Mutations in a minibinder against a PilT domain-containing protein

The starting design is an 80-residue minibinder that rests its first and third helices and adjoining loops on a largely helical face of a PilT domain-containing protein from Chromatiaceae. Every structure and binding outcome described here is a computational prediction, not a measurement.

Target: MNPPLKTLFDISVLVDALTNAEHPAPESSAALTLAATGHITGYVCAATIESLHDLLARTHGYPGASAKLSALRAMLEIAPVDAEVIDSAMGLGWRYFDDALIHECARVNGLDRVISLNAPDFDAATLPVLAPGELLRQVQAAAA

Starting binder: SPLARDYSEAELERFASIAYALFVRPYPADVAAYGGEDPDEVTLRIKKRHASTPLDHVREYAGVFTEEQYDRAYELILAN

Predicted starting complex, target first:
Amino acid sequence: MNPPLKTLFDISVLVDALTNAEHPAPESSAALTLAATGHITGYVCAATIESLHDLLARTHGYPGASAKLSALRAMLEIAPVDAEVIDSAMGLGWRYFDDALIHECARVNGLDRVISLNAPDFDAATLPVLAPGELLRQVQAAAA
Amino acid sequence: SPLARDYSEAELERFASIAYALFVRPYPADVAAYGGEDPDEVTLRIKKRHASTPLDHVREYAGVFTEEQYDRAYELILAN
């Protein structure tokens, strides 16, 4: 298969990349570049957008948050959250519902993996959950 | 880099617009903190500082552009 793998970005990676313009996190920002340049097909969960806007607005004001979200939407697809995703996430019984929701959003929508700074919190994950550095290494290795 | 490939000028412009909005655009508070200086000069100084660091990180960690394309992306980012 040669199409870029479908990768769901957890809010942790997005916040890490976007909330410190003076010192952007190098691996999280580089992972976003892979989506921006088409080396992966990047997704964000629909439920993540509202939380991300709130966090960005605290740092950058509403116009700044809107500009960053518009830029993200130009490079990331939305993974929808419907009743199936919600019911599946609730059915996992994981310690952290937000992580179960992200995981099941990716799985139900046929995505290939999740990228997160909190991979250990994804209890009994059935999809790969990668840190940004792991994602970068896997994409480079696959291009070989 | 195994990820480097030939991007069109339009693709680089699209990347530069996205990168500007995500990483480079000056915060209003940062520009205001230089009260008494020309806002256009402050804005350009901040853009240059913000553009070079994330491009260097992308070069080191992702390697998606040729060196010529990194130089062009930097120019396009600053043009925003």

The binder's first helix sets Ile18, Leu22 and Phe23 against a patch that includes target Leu18, Leu72 and Met75. Its third helix runs from target Glu22 to Leu136, and its loops gather around target Thr37 and His39. Each mutant is made from the template, the best binder so far.

Tyr61 to Phe is predicted to be tolerated, without gain, so Tyr stays. This third-helix ring keeps target Pro26 and Glu27, and trades contact with Leu136 for a backbone hydrogen bond to Gln140. The hydroxyl appears dispensable.

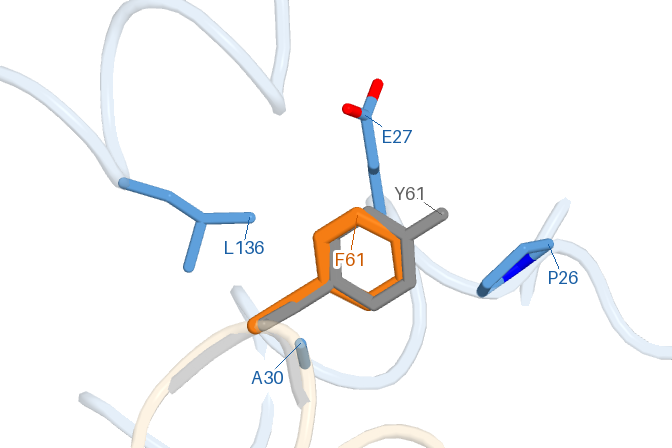
Tyr61 to Phe (old side chain gray, new orange), with target Pro26, Glu27, Ala30 and Leu136 in blue. Throughout, dashed lines are the polar contacts of just the one model drawn; only those that persist from model to model count as bonds in the text.

Tyr61 to Arg with Phe65 to Tyr gives a poorer predicted binder. Arg61 forms a salt bridge with target Glu27 but leaves Pro26, while loop residue Tyr65 only grazes target Thr37. Lost ring packing may outweigh the new charge pair.

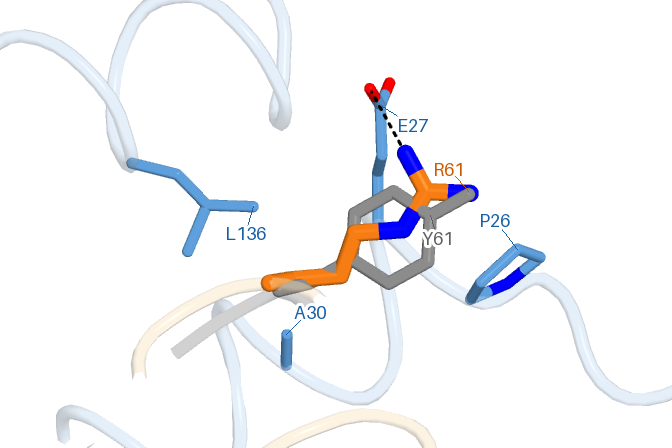
Tyr61 to Arg, with target Pro26, Glu27, Ala30 and Leu136.

Arg5 to Tyr with Tyr61 to Met is predicted to be severely damaging. It removes the ring at 61 and an arginine bonded to the backbone of target Thr37. The mutant cannot be placed reliably, so its contacts are unknown.

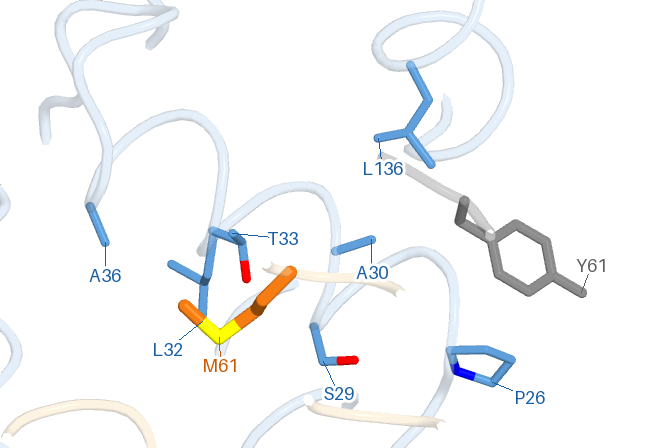
Tyr61 to Met, overlaid on the template's pose, near target Pro26, Ala30 and Leu136.

Leu22 to Trp is neutral in the calculation and is not adopted. The indole keeps leucine's partners, adds target Leu32 and Met75, and bonds to the Ala17 backbone. Losses elsewhere, including binder Arg49's salt bridge to target Glu22, may cancel these gains.

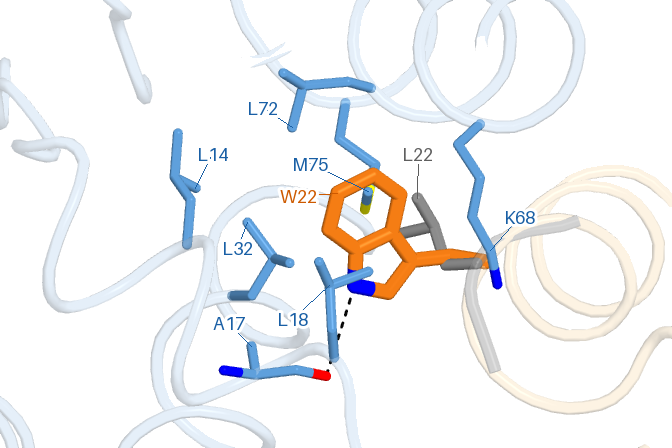
Leu22 to Trp, with target Ala17, Leu18, Leu32 and Met75.

Ala21 to Pro with Phe65 to Trp is strongly disfavored, and no dependable pose emerges. Ala21 skims target Ala67, Lys68 and Ala71 in the template, and Phe65 rests on target Thr37. Proline may distort the first helix, though tryptophan's bulk could also contribute.

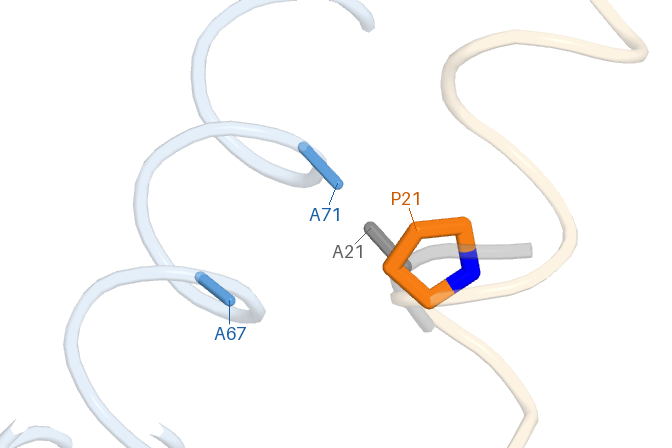
Ala21 to Pro, with target Ala67 and Ala71.

Asp30 to Glu with His50 to Arg is predicted to be advantageous and becomes the template. In the third helix, a hydrogen bond from His50 to target Glu22 becomes a salt bridge, joining that of Arg49. Binder Glu30 brings a like charge near the same glutamate, so Arg50 seems the likelier contributor, although neither is tested alone.

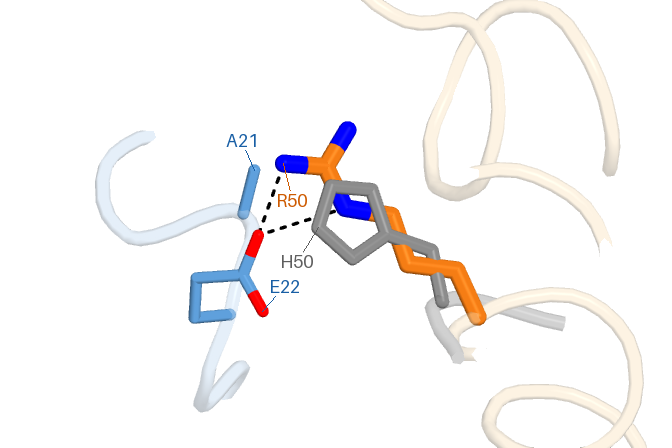
His50 to Arg, with target Ala21 and Glu22.

Leu22 to Ile is predicted to destabilize the complex. The side chain keeps target Ala71 and gains Met75, but no longer lies against Leu18, Lys68 or Leu72. Branching next to the backbone seems to deny it the reach that leucine and tryptophan share.

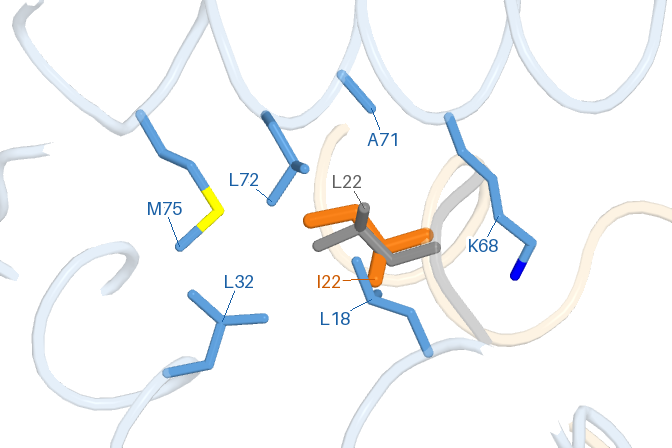
Leu22 to Ile, with target Leu18, Lys68, Ala71, Leu72 and Met75.

Ile18 to Val with Arg49 to Phe yields a far poorer predicted binder. The shorter valine keeps target Met75 but loses Ala74, and phenylalanine cannot replace the salt bridge to target Glu22. Either loss could be responsible.

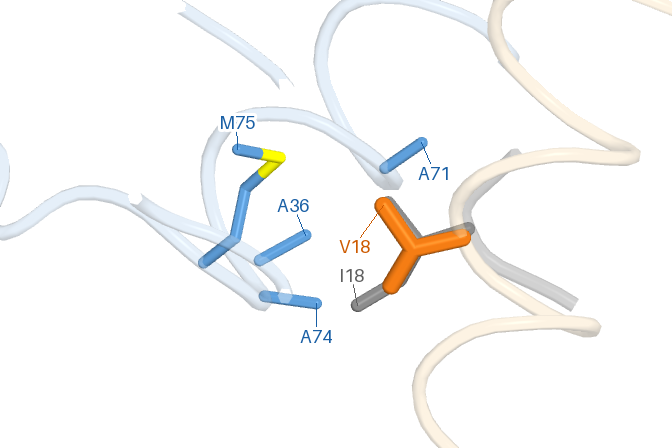
Ile18 to Val, with target Ala74 and Met75.

Pro54 to Phe is predicted to stabilize the complex greatly and is carried forward. Proline has no persistent target contact, whereas the ring lies against target Ser29, and binder Ala62 gains a backbone hydrogen bond to target Gln140. Removing proline may also let the third helix settle better.

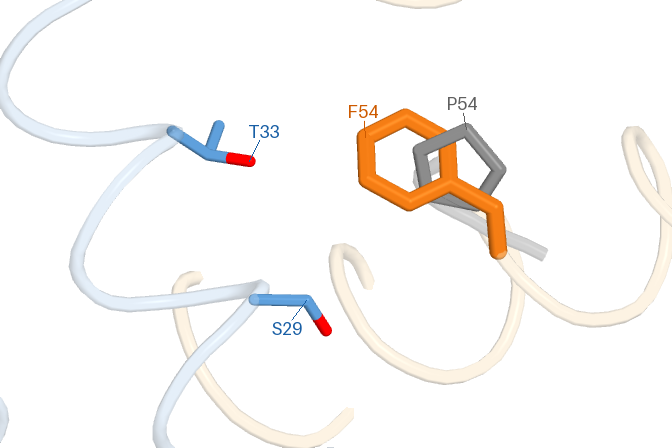
Pro54 to Phe, with target Ser29 and Thr33.

Ala29 to Glu makes no appreciable predicted difference, and the template stands. This second-helix alanine lacks a steady partner, and glutamate merely brushes target Thr59 and His60.

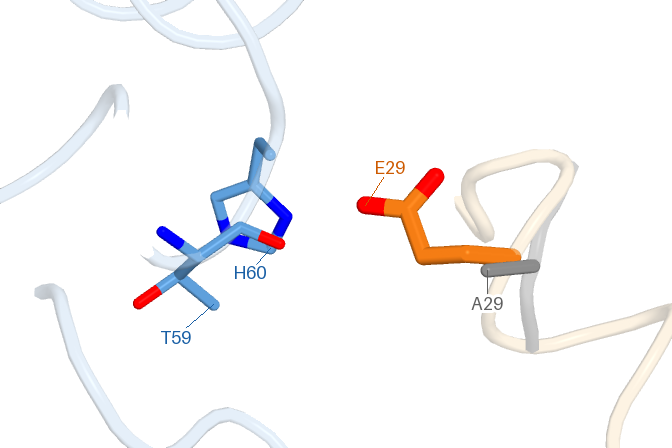
Ala29 to Glu, with target Thr59 and His60.

Tyr34 to His with Thr43 to Ile is predicted to be tolerated but is not retained. Neither position, one in a loop and one in the third helix, engages the target consistently before or after.

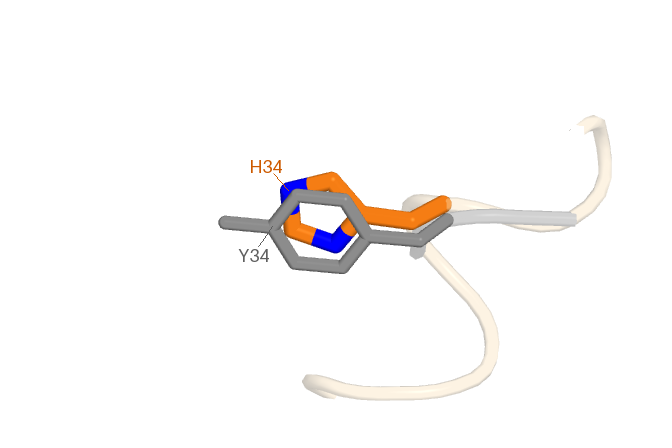
Tyr34 to His, with no target residue near enough to draw.

Phe15 to Ala with Ala21 to Gly leaves the prediction about level and the template unchanged. Position 15 gives up its packing against target Thr33, Ala36 and Thr37, while 21 remains marginal. The contacts do not explain why losing the ring costs so little.

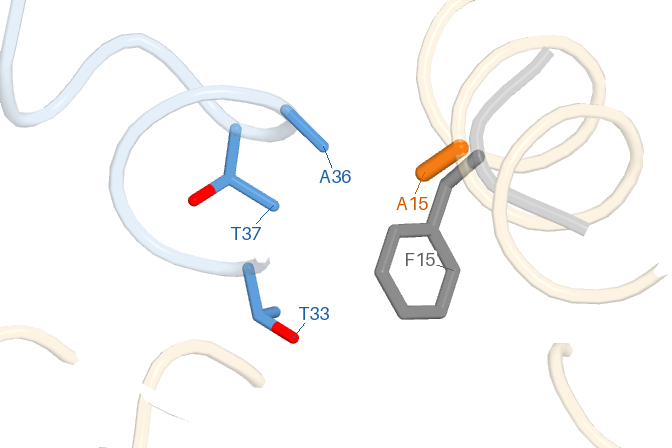
Phe15 to Ala, with target Thr33, Ala36 and Thr37.

Tyr7 to Val with Ala21 to Lys is heavily disfavored by the calculation. Valine loses the loop tyrosine's contact with target Thr37 and its hydrogen bond to His39. Lys21 leans on target Ala71 but may bring positive charge too near target Lys68; the two effects cannot be separated.

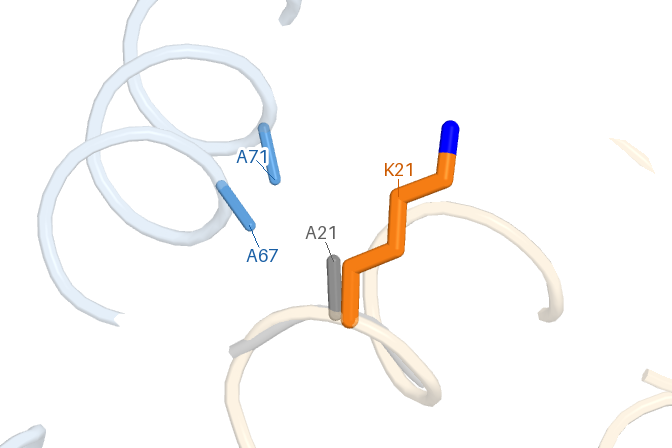
Ala21 to Lys, with target Ala67 and Ala71.

Leu3 to Lys with Phe15 to Glu is predicted to be highly damaging, leaving no trustworthy pose. In the template, Leu3 nestles against target His39, Val139 and Gln140. Since a mutant with Ala15 is tolerated, losing Leu3 or burying new charges is a likelier cause than losing the ring.

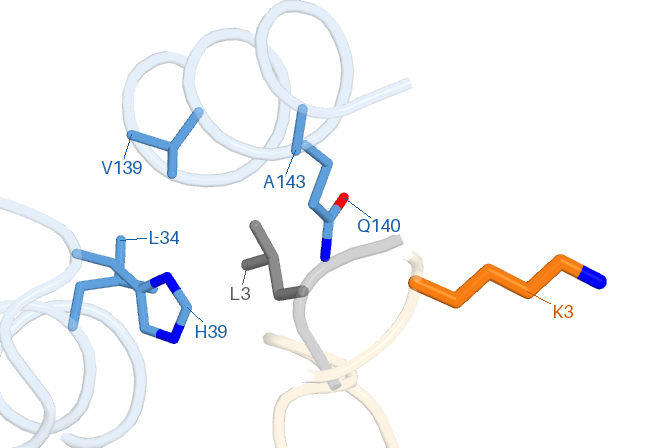
Leu3 to Lys, overlaid on the template's pose, near target His39, Val139 and Gln140.

Ala19 to Phe with Gly63 to Pro produces a better predicted binder, which becomes the template. Neither original residue makes steady contact. Phe19 now reaches from the first helix to target Thr33, while Pro63 scarcely meets target Gln140 and may stiffen its loop. Either could help, even as binder Tyr7 loses its contacts.

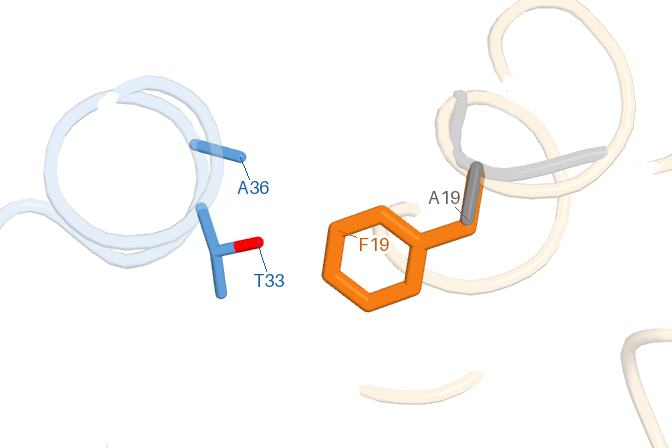
Ala19 to Phe, with target Thr33 and Ala36.

Phe15 to Tyr with Phe23 to Lys is predicted to destabilize the complex severely. Tyr15 preserves the contacts with target Ala36 and Thr37. Lys23 abandons target Leu18 and Leu32, hydrogen bonding instead to Ser29 and the backbones of Ala17 and Asn20. Lost hydrophobic packing is the more plausible cause, though it is not isolated.

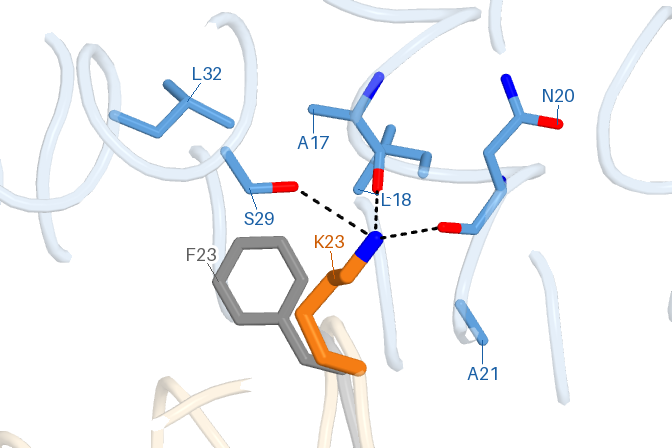
Phe23 to Lys, with target Ala17, Leu18, Asn20, Ser29 and Leu32.

The best design carries Ala19 to Phe, Asp30 to Glu, His50 to Arg, Pro54 to Phe and Gly63 to Pro. It is a far better predicted binder than the start, with a confidently modelled interface.

Final binder: SPLARDYSEAELERFASIFYALFVRPYPAEVAAYGGEDPDEVTLRIKKRRASTFLDHVREYAPVFTEEQYDRAYELILAN

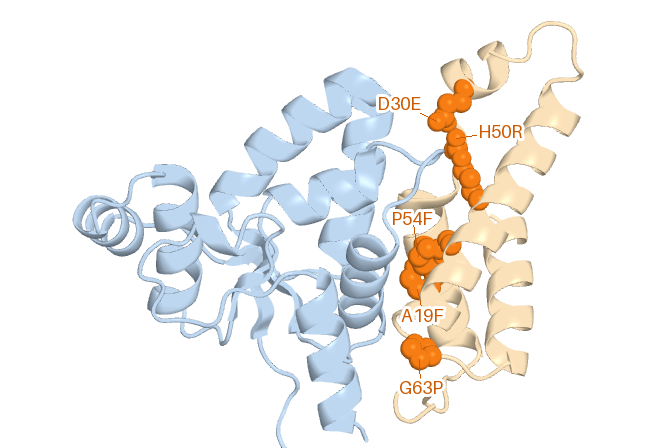
The final complex, with the target pale blue, the binder pale orange and the mutated side chains as orange spheres.

The predictions favor a hydrophobic first-helix face, with binder Ile18, Leu22 and Phe23 covering target Leu18, Leu32, Leu72 and Met75, and arginines at 49 and 50 paired with target Glu22. They also favor Phe54 against target Ser29, the only gain traced to a single mutation, and Phe19 against target Thr33 in combination with Pro63. Binder position 61 accepts Tyr or Phe, and 15, 29, 34 and 43 allow some variation. Isoleucine at 22 is disfavored. On the weaker evidence of paired mutations, it is also best to avoid charges at binder positions 3, 15 and 23, Pro or Lys at 21, Val at 7 or 18, and loss of Arg49 or the ring at 61.